# Designing a minibinder for a Gracilibacillus DUF3055 domain-containing protein

Target: MVAMFSEDLPYIIDRSEEANIHFVSFKGSMDRFDLAIIYSPSFQNEKVILDLHTNKYGTLNHQTIDEENMVEHAFQYNPIEADEFRKFMKPILTENKQA

Starting binder: VARREFRIRKDHDALLDIERGGGSPRARRRFARRVLRQVREQVDGDDAEVERLVERAVRALLASFLAWLRKFGLEGLVRRARRQ

Here is the predicted structure of the unmutated complex.
């Protein structure tokens, strides 16, 4: 197998990993959220979250989700959307910390 | 709240092929067929539902791959293909 053009040969040789993907949906005030949460060994204490409506994504954990403007900027959410996202996603990010 | 969980193999070479091709439909479809097999091992649904799950899973894996490239400063691997 040809290595990547950078120096990360071991990661190229171990080219695949098992990822868990959780699809979650919940109703906000006026809008429905449809999200994919990706758990991957490459992201030890973080998850990638994809908004399935907009294709925007962010890398978050139970601590960074509360950082000012983190959610707003990653997902282009207004303050209402970001607060609803945090409300529903924070327990999920905490719950899946080990699993 | 509706949840659905899958274990899917995140094949970096296949995901790189998709991204270097500018989101090539052919490369994406090849990868989607691999994902389809894995989804069908885990889900008993009609063809339309399974195809929606596969499409969503492919999008999730691409997002995770792009996030991985950003985390390790490897965006250069796909920049050249994206320059049209």
């Amino acid at each position: 197998m040809v290595a990547m053009f950078s120096e990360d040969l071991p990661y190229i040789i171990d080219r695949s990993e098992e990822a868990n993907i959780h699809f979650v949906s919940f109703k906000g005030s006026m809008d429905r959220f449809d999200l994919a949460i990706i758990y991957s060994p490459s992201f030890q204490n973080e998850k990638v979250i994809l908004d399935l409506h907009t294709n925007k994504y962010g890398t978050l954990n139970h601590q960074t989700i509360d950082e000012e403007n983190m959610v707003e900027h990653a997902f282009q959410y207004n303050p209402i959307e970001a607060d609803e996202f945090r409300k529903f996603m924070k327990p999920i990010l905490t719950e899946n910390k080990q699993a | 709240v509706a949840r659905r969980e899958f274990r899917i193999r995140k094949d970096h070479d296949a995901l790189l092929d998709i991204e270097r091709g500018g989101g090539s439909p052919r490369a994406r479809r090849r990868f989607a067929r691999r994902v389809l097999r894995q989804v069908r091992e885990q889900v008993d649904g009609d063809d339309a539902e399974v195809e929606r799950l596969v499409e969503r899973a492919v999008r999730a894996l691409l997002a995770s791959f792009l996030a991985w490239l950003r985390k390790f400063g490897l965006e250069g691997l796909v920049r050249r293909a994206r320059r049209q």

All structures and binding changes here are computed predictions, not measurements.

## Variant 1

Q: In the binder's third helix, R59 hydrogen-bonds to target N55 and the L52 backbone, while L66 and R70 contact target Y57. Are R to L at position 59, L to A at 66 and R to D at 70 predicted to compromise binding relative to the starting design, the initial reference?

A: Yes, severely. L59 and D70 only graze the target, though A66 still touches Y57. Lost hydrogen bonds may contribute, but no mutation is tested alone.

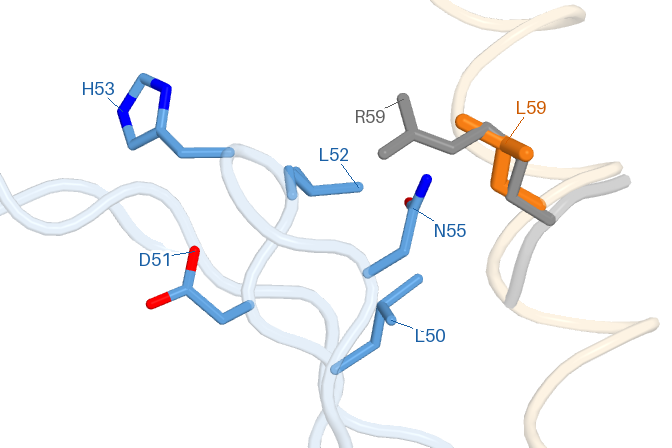
R to L at position 59 near target L52 and N55, with the old side chain gray, the new one orange and target residues blue. Dashes in these pictures mark polar contacts in a single prediction; the discussion ignores those that don't recur across predictions.

## Variant 2

Q: On the binder's first strand, F6 rests against target F23 and D11 skims target R15 and S16. Would F to W at position 6, D to L at 11 and R to L at 59 be expected to mature affinity?

A: No, predicted affinity erodes sharply. No reliable binding arrangement emerges, so contacts cannot explain why.

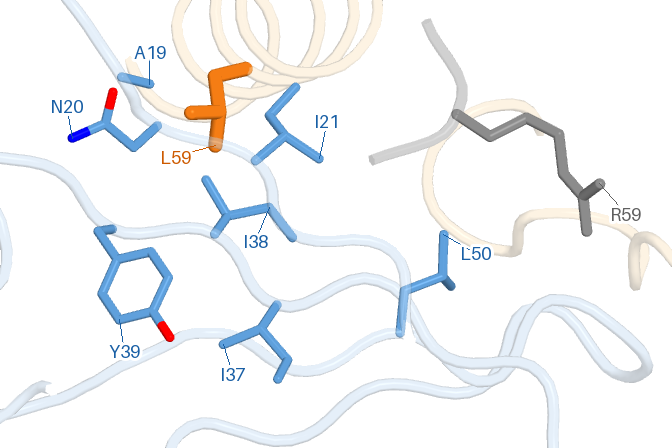
R to L at position 59, overlaid on the reference pose, with target I21, I38 and L50.

## Variant 3

Q: The binder's third helix meets target F23 through L53, and target Y57 through L66. Would L to K at position 53 and L to Y at 66 make the binder better?

A: Probably not; it looks far worse, and its placement is uncertain. Lysine's charge may suit the F23 ring poorly, but the tyrosine could equally be responsible.

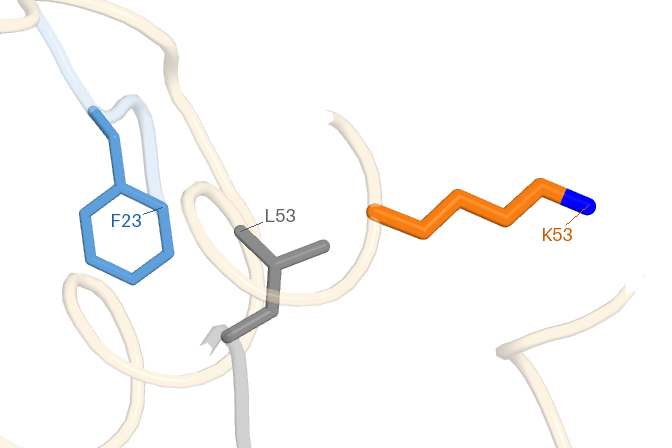
L to K at position 53, overlaid on the reference pose, beside target F23.

## Variant 4

Q: Along the binder's strand, A2 brushes the target, E5 hydrogen-bonds to target H22, and K10 forms a salt bridge with target E17. Might A to K at position 2, E to P at 5 and K to Q at 10 weaken binding?

A: Yes, poorer binding is expected. K2 finds no lasting partner, and Q10 trades the salt bridge for a hydrogen bond. Binder R4 loses its backbone bond to target F23, suggesting that the neighbouring proline disturbs strand pairing.

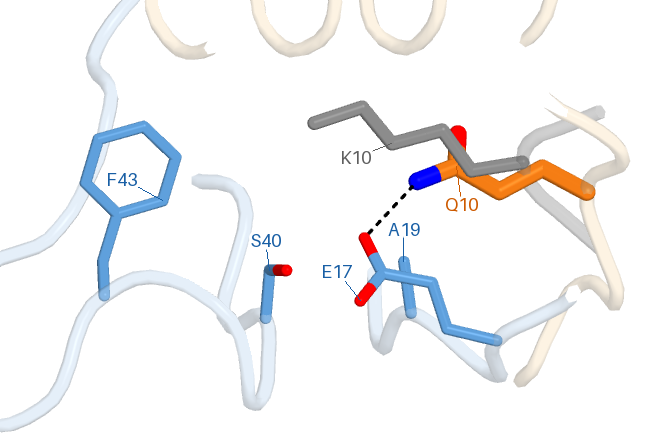
K to Q at position 10, near target E17 and S40.

## Variant 5

Q: Binder V1, in a loop, has no stable target contact, while L66 lies against target Y57. Do V to S at position 1 and L to R at 66 bring about stronger predicted binding?

A: Yes, it is predicted to strengthen, and this becomes the reference. S1 stays free and R66 keeps the Y57 contact. Arginine can lie along an aromatic ring while tolerating solvent, but the contacts do not explain the gain.

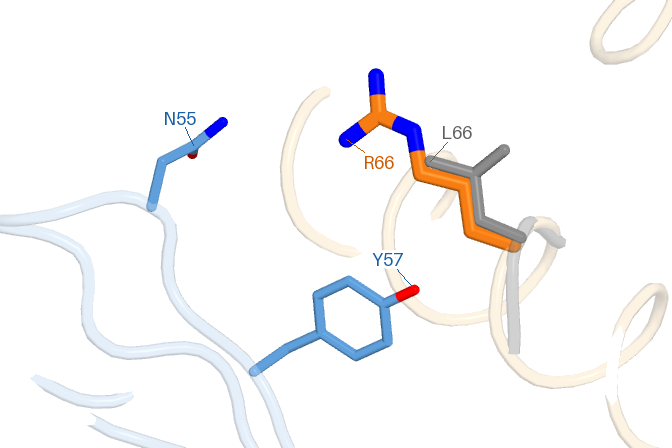
L to R at position 66, beside target N55 and Y57.

## Variant 6

Q: Binder H12, in the first helix, hydrogen-bonds to target R15; R59 bonds to target L52 and N55; and A67 touches target F43 and V48. Do H to Y at position 12, R to D at 59 and A to G at 67 compromise predicted binding?

A: No, it roughly matches the reference, which stays. D59 and G67 make little contact, but Y12 adds hydrogen bonds to target E17 and S42, possibly compensating. The bonds at position 59 thus appear dispensable here.

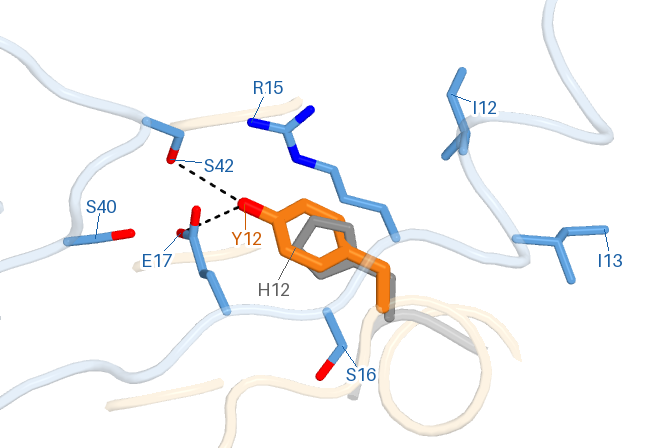
H to Y at position 12, near target R15, E17 and S42.

## Variant 7

Q: Binder S1 is free, K10 pairs with target E17, and H12 holds target R15. Would S to M at position 1, K to F at 10 and H to F at 12 be expected to mature affinity?

A: No, predicted affinity falls steeply. The binder shifts, with M1, F10 and F12 meeting target F23, A19 and F43 respectively. These hydrophobic contacts apparently cannot replace the lost polar ones.

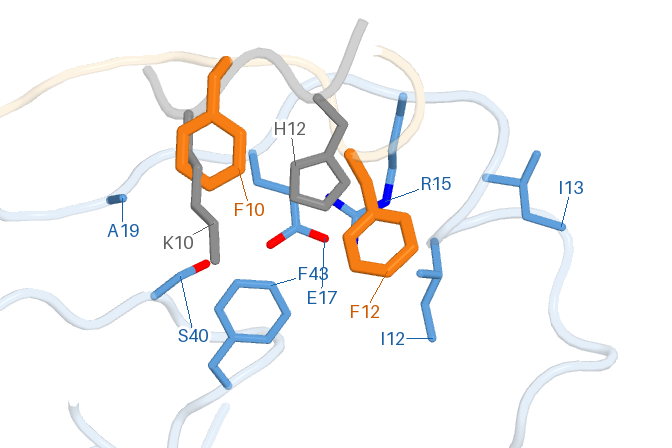
K to F at position 10 and H to F at 12, near target R15, E17, A19 and F43.

## Variant 8

Q: Binder A2 grazes target F23, and R59 bonds to target L52 and N55. Would A to S at position 2 and R to Q at 59 make the binder better?

A: Probably not; it looks unchanged. S2 has no settled contact. Q59 preserves both hydrogen bonds and also touches target L50, suggesting that a neutral amide can stand in for arginine.

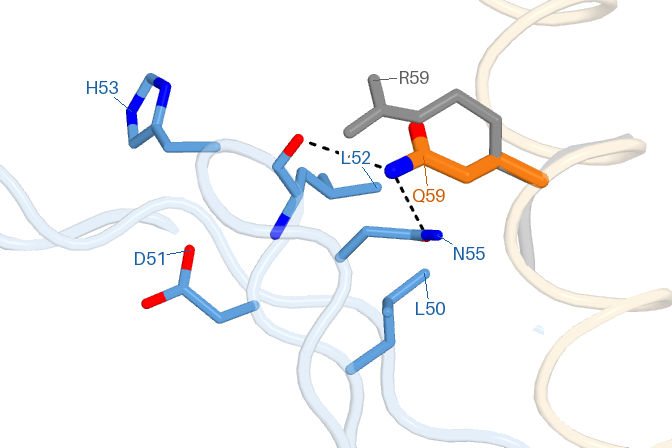
R to Q at position 59, near target L50, L52 and N55.

## Variant 9

Q: Binder L16 (first helix), K71 (third) and L74 (fourth) touch target I13, F43 and F5 respectively. Might L to Y at position 16, K to D at 71 and L to F at 74 weaken binding?

A: No; binding should be similar. Y16 also reaches target L9, and F74 meets target I12. This packing may offset placing D71 near the like-charged target E46.

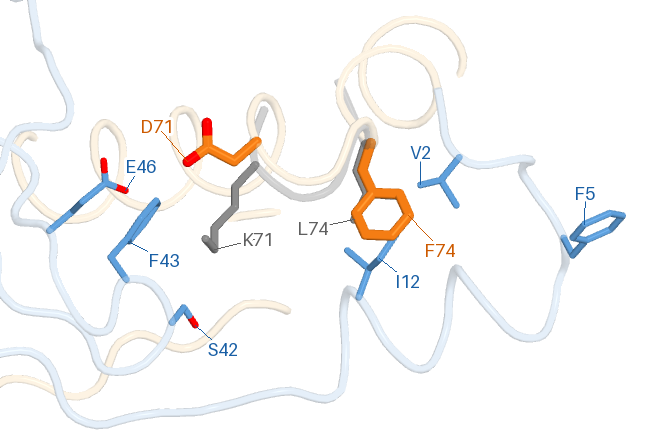
L to F at position 74 and K to D at 71, near target F5, I12, F43 and E46.

## Variant 10

Q: Binder E5 contacts target H22 and K97, F6 touches target F23, and D17, in the first helix, has no steady partner. Do E to T at position 5, F to V at 6 and D to R at 17 strengthen predicted binding?

A: Yes, stronger binding is predicted, making this the reference. V6 keeps its backbone bond to target I21 and now nestles against that residue; T5 makes only glancing contacts, and R17 stays free. Threonine and valine are β-branched and favor strands, so they may steady the pairing, though no mutation can be credited separately.

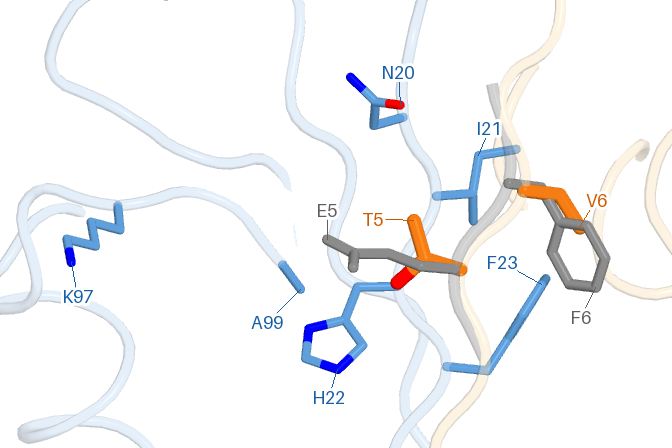
F to V at position 6 and E to T at 5, near target I21, H22, F23 and K97.

## Variant 11

Q: Binder V6 sits against target I21, and H12 bonds to target R15. Do V to L at position 6 and H to L at 12 compromise predicted binding?

A: Yes, they do. L6 packs against target F23 instead. L12 retains the backbone pairing with R15 but cannot supply histidine's side-chain hydrogen bond, a plausible cost.

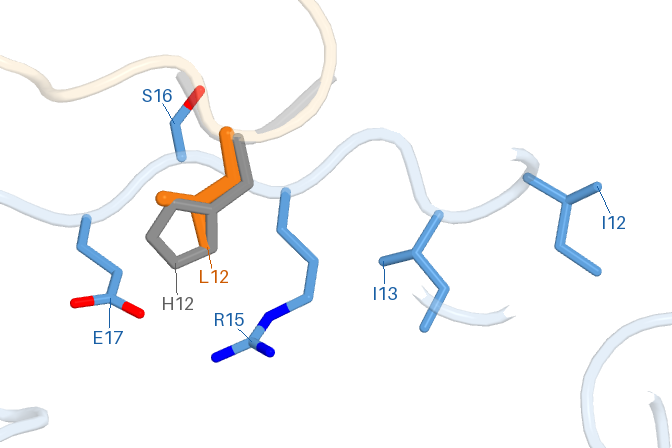
H to L at position 12, near target R15 and E17.

## Variant 12

Q: Binder V6, K10 and H12 engage target I21, E17 and R15 respectively. Would V to F at position 6, K to F at 10 and H to F at 12 be expected to mature affinity?

A: No, predicted affinity drops greatly. F6 returns to target F23, F10 cannot form the salt bridge, and F12 leaves R15 for target I12, I13 and E17. The binder shifts as in variant 7, implicating the shared phenylalanine pair at 10 and 12.

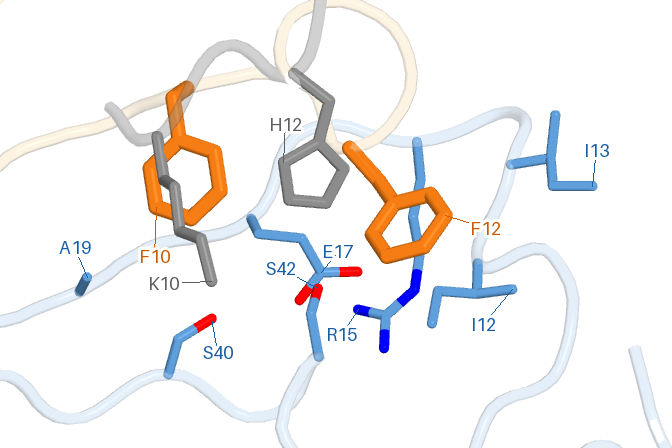
K to F at position 10 and H to F at 12, near target I12, I13, R15 and E17.

## Variant 13

Q: In the binder's third helix, R59 bonds to target L52 and N55, and S64 touches target I38. Would R to Q at position 59 and S to L at 64 make the binder better?

A: Probably not; it looks worse. Q59 keeps the bonds, while L64 additionally reaches target S40, F43 and V48. Since variant 8 tolerates Q59, suspicion falls on leucine, but the contacts offer no clear cause.

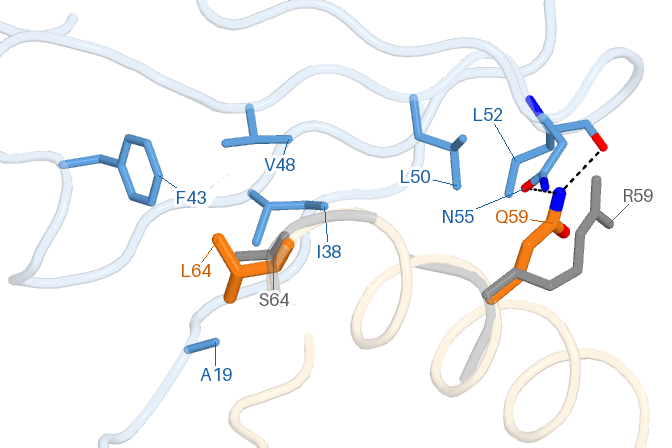
R to Q at position 59 and S to L at 64, near target I38, F43, L52 and N55.

## Variant 14

Q: Binder R3, on the strand, skims target H22 through V24, and R59 bonds to target L52 and N55. Might R to E at position 3 and R to Q at 59 weaken binding?

A: No; similar binding is expected. E3 gains a hydrogen bond to target H22, and Q59 preserves arginine's bonds. Neither position seems to require a positive charge.

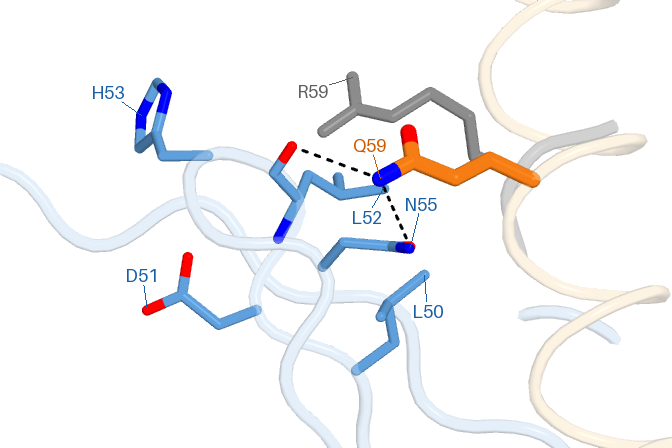
R to Q at position 59, beside target L50, L52 and N55.

## Variant 15

Q: Binder R3 lightly touches the target strand, H12 bonds to target R15, and D13, in the first helix, rests on target I13. Do R to E at position 3, H to L at 12 and D to E at 13 strengthen predicted binding?

A: No, predicted binding weakens drastically, leaving no dependable pose to interpret. L12 is a suspect because it also appears in variant 11, whereas variant 14 tolerates E3.

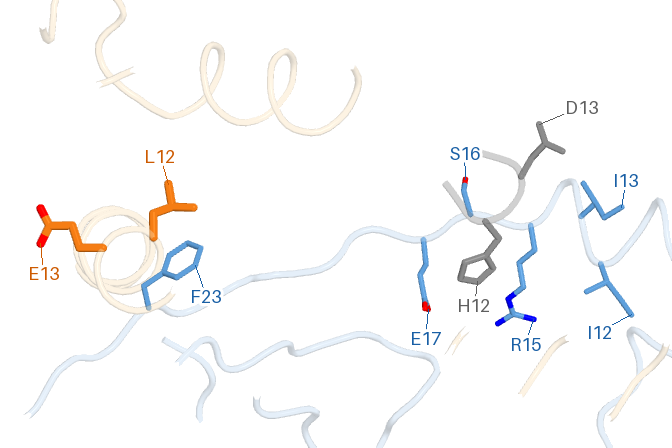
H to L at position 12 and D to E at 13, overlaid on the reference pose, near target I13, R15 and E17.

## Variant 16

Q: Binder K10, D13 and S64 contact target E17, I13 and I38 respectively. Do K to T at position 10, D to E at 13 and S to L at 64 compromise predicted binding?

A: No, it matches the reference. T10 keeps only the backbone bond, E13 still touches I13, and L64 again spreads toward target F43 and V48. Binder H12 gains a hydrogen bond to target E17, perhaps replacing the salt bridge. The effect of L64 apparently depends on accompanying mutations.

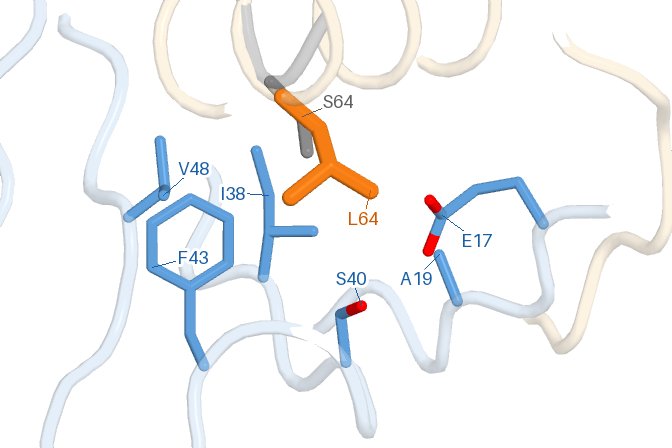
S to L at position 64, near target E17, I38, F43 and V48.

## Variant 17

Q: Binder V6 contacts target I21, and R59 bonds to target L52 and N55. Would V to L at position 6 and R to Q at 59 be expected to mature affinity?

A: No, predicted affinity stays flat. L6 keeps the backbone bond and meets target F23, while Q59 behaves as before. This tolerance of L6 points to L12 as the likelier problem in variant 11.

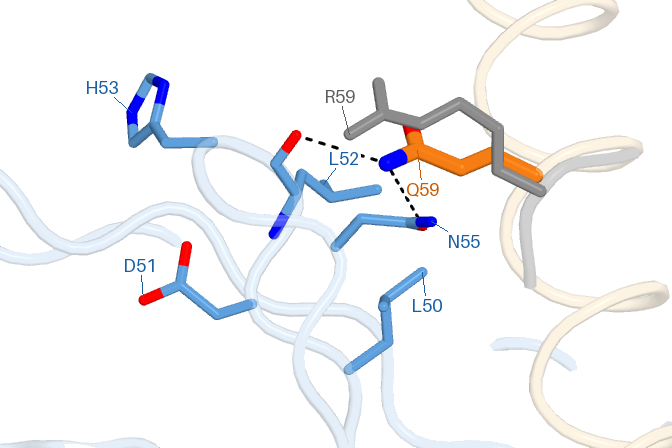
R to Q at position 59, with target L50, L52 and N55.

## Variant 18

Q: Binder D13 touches target I13, and A63, in the third helix, sits against target L50 and Y57. Would D to N at position 13 and A to L at 63 make the binder better?

A: Probably not; it looks much worse. N13 hydrogen-bonds to target D14 instead. L63 keeps its partners, but binder R59, R66 and A67 lose packing against target L52, Y57 and V48. The larger side chain may wedge the helix away, though N13 could contribute.

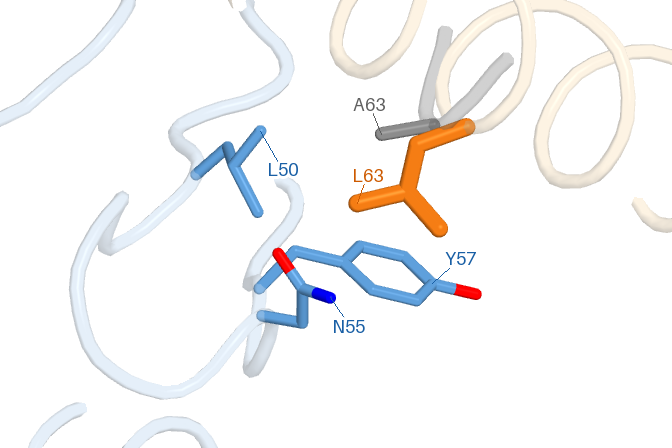
A to L at position 63, near target L50, N55 and Y57.

## What the predictions favor

The best design is variant 10, which carries forward the mutations of variant 5. Its modelled interface is confident, and its predicted binding exceeds that of the start.

Final binder: SARRTVRIRKDHDALLRIERGGGSPRARRRFARRVLRQVREQVDGDDAEVERLVERAVRALLASFRAWLRKFGLEGLVRRARRQ

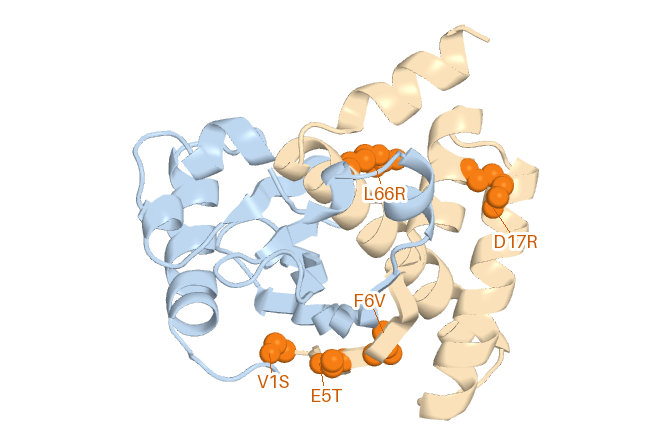
The final complex, with the target pale blue, the binder pale orange and side chains changed from the start as orange spheres.

The predictions favor a binder strand whose positions 4, 6, 8 and 10 pair with the target backbone at F23, I21, A19 and E17. Threonine at 5 and valine at 6 suit this strand, and leucine at 6 is tolerated. Binder R7, R9 and K10 complement the acidic target E18 and E17, although threonine can serve at 10. Position 12 appears to need a hydrogen-bonding side chain, such as histidine or tyrosine.

The binder's third helix covers a largely hydrophobic target surface: L53 and R56 meet F23, A60 and L61 meet I21, and W68 meets F43. The favored design keeps small residues at 63 and 64, arginine at 66 against target Y57, and arginine at 59, where glutamine is also tolerated.

Because mutations come in groups, the cautions are inferences. The predictions argue against proline in the strand, leucine or phenylalanine at 12, paired phenylalanines at 10 and 12, leucine at 59 and added bulk at 63.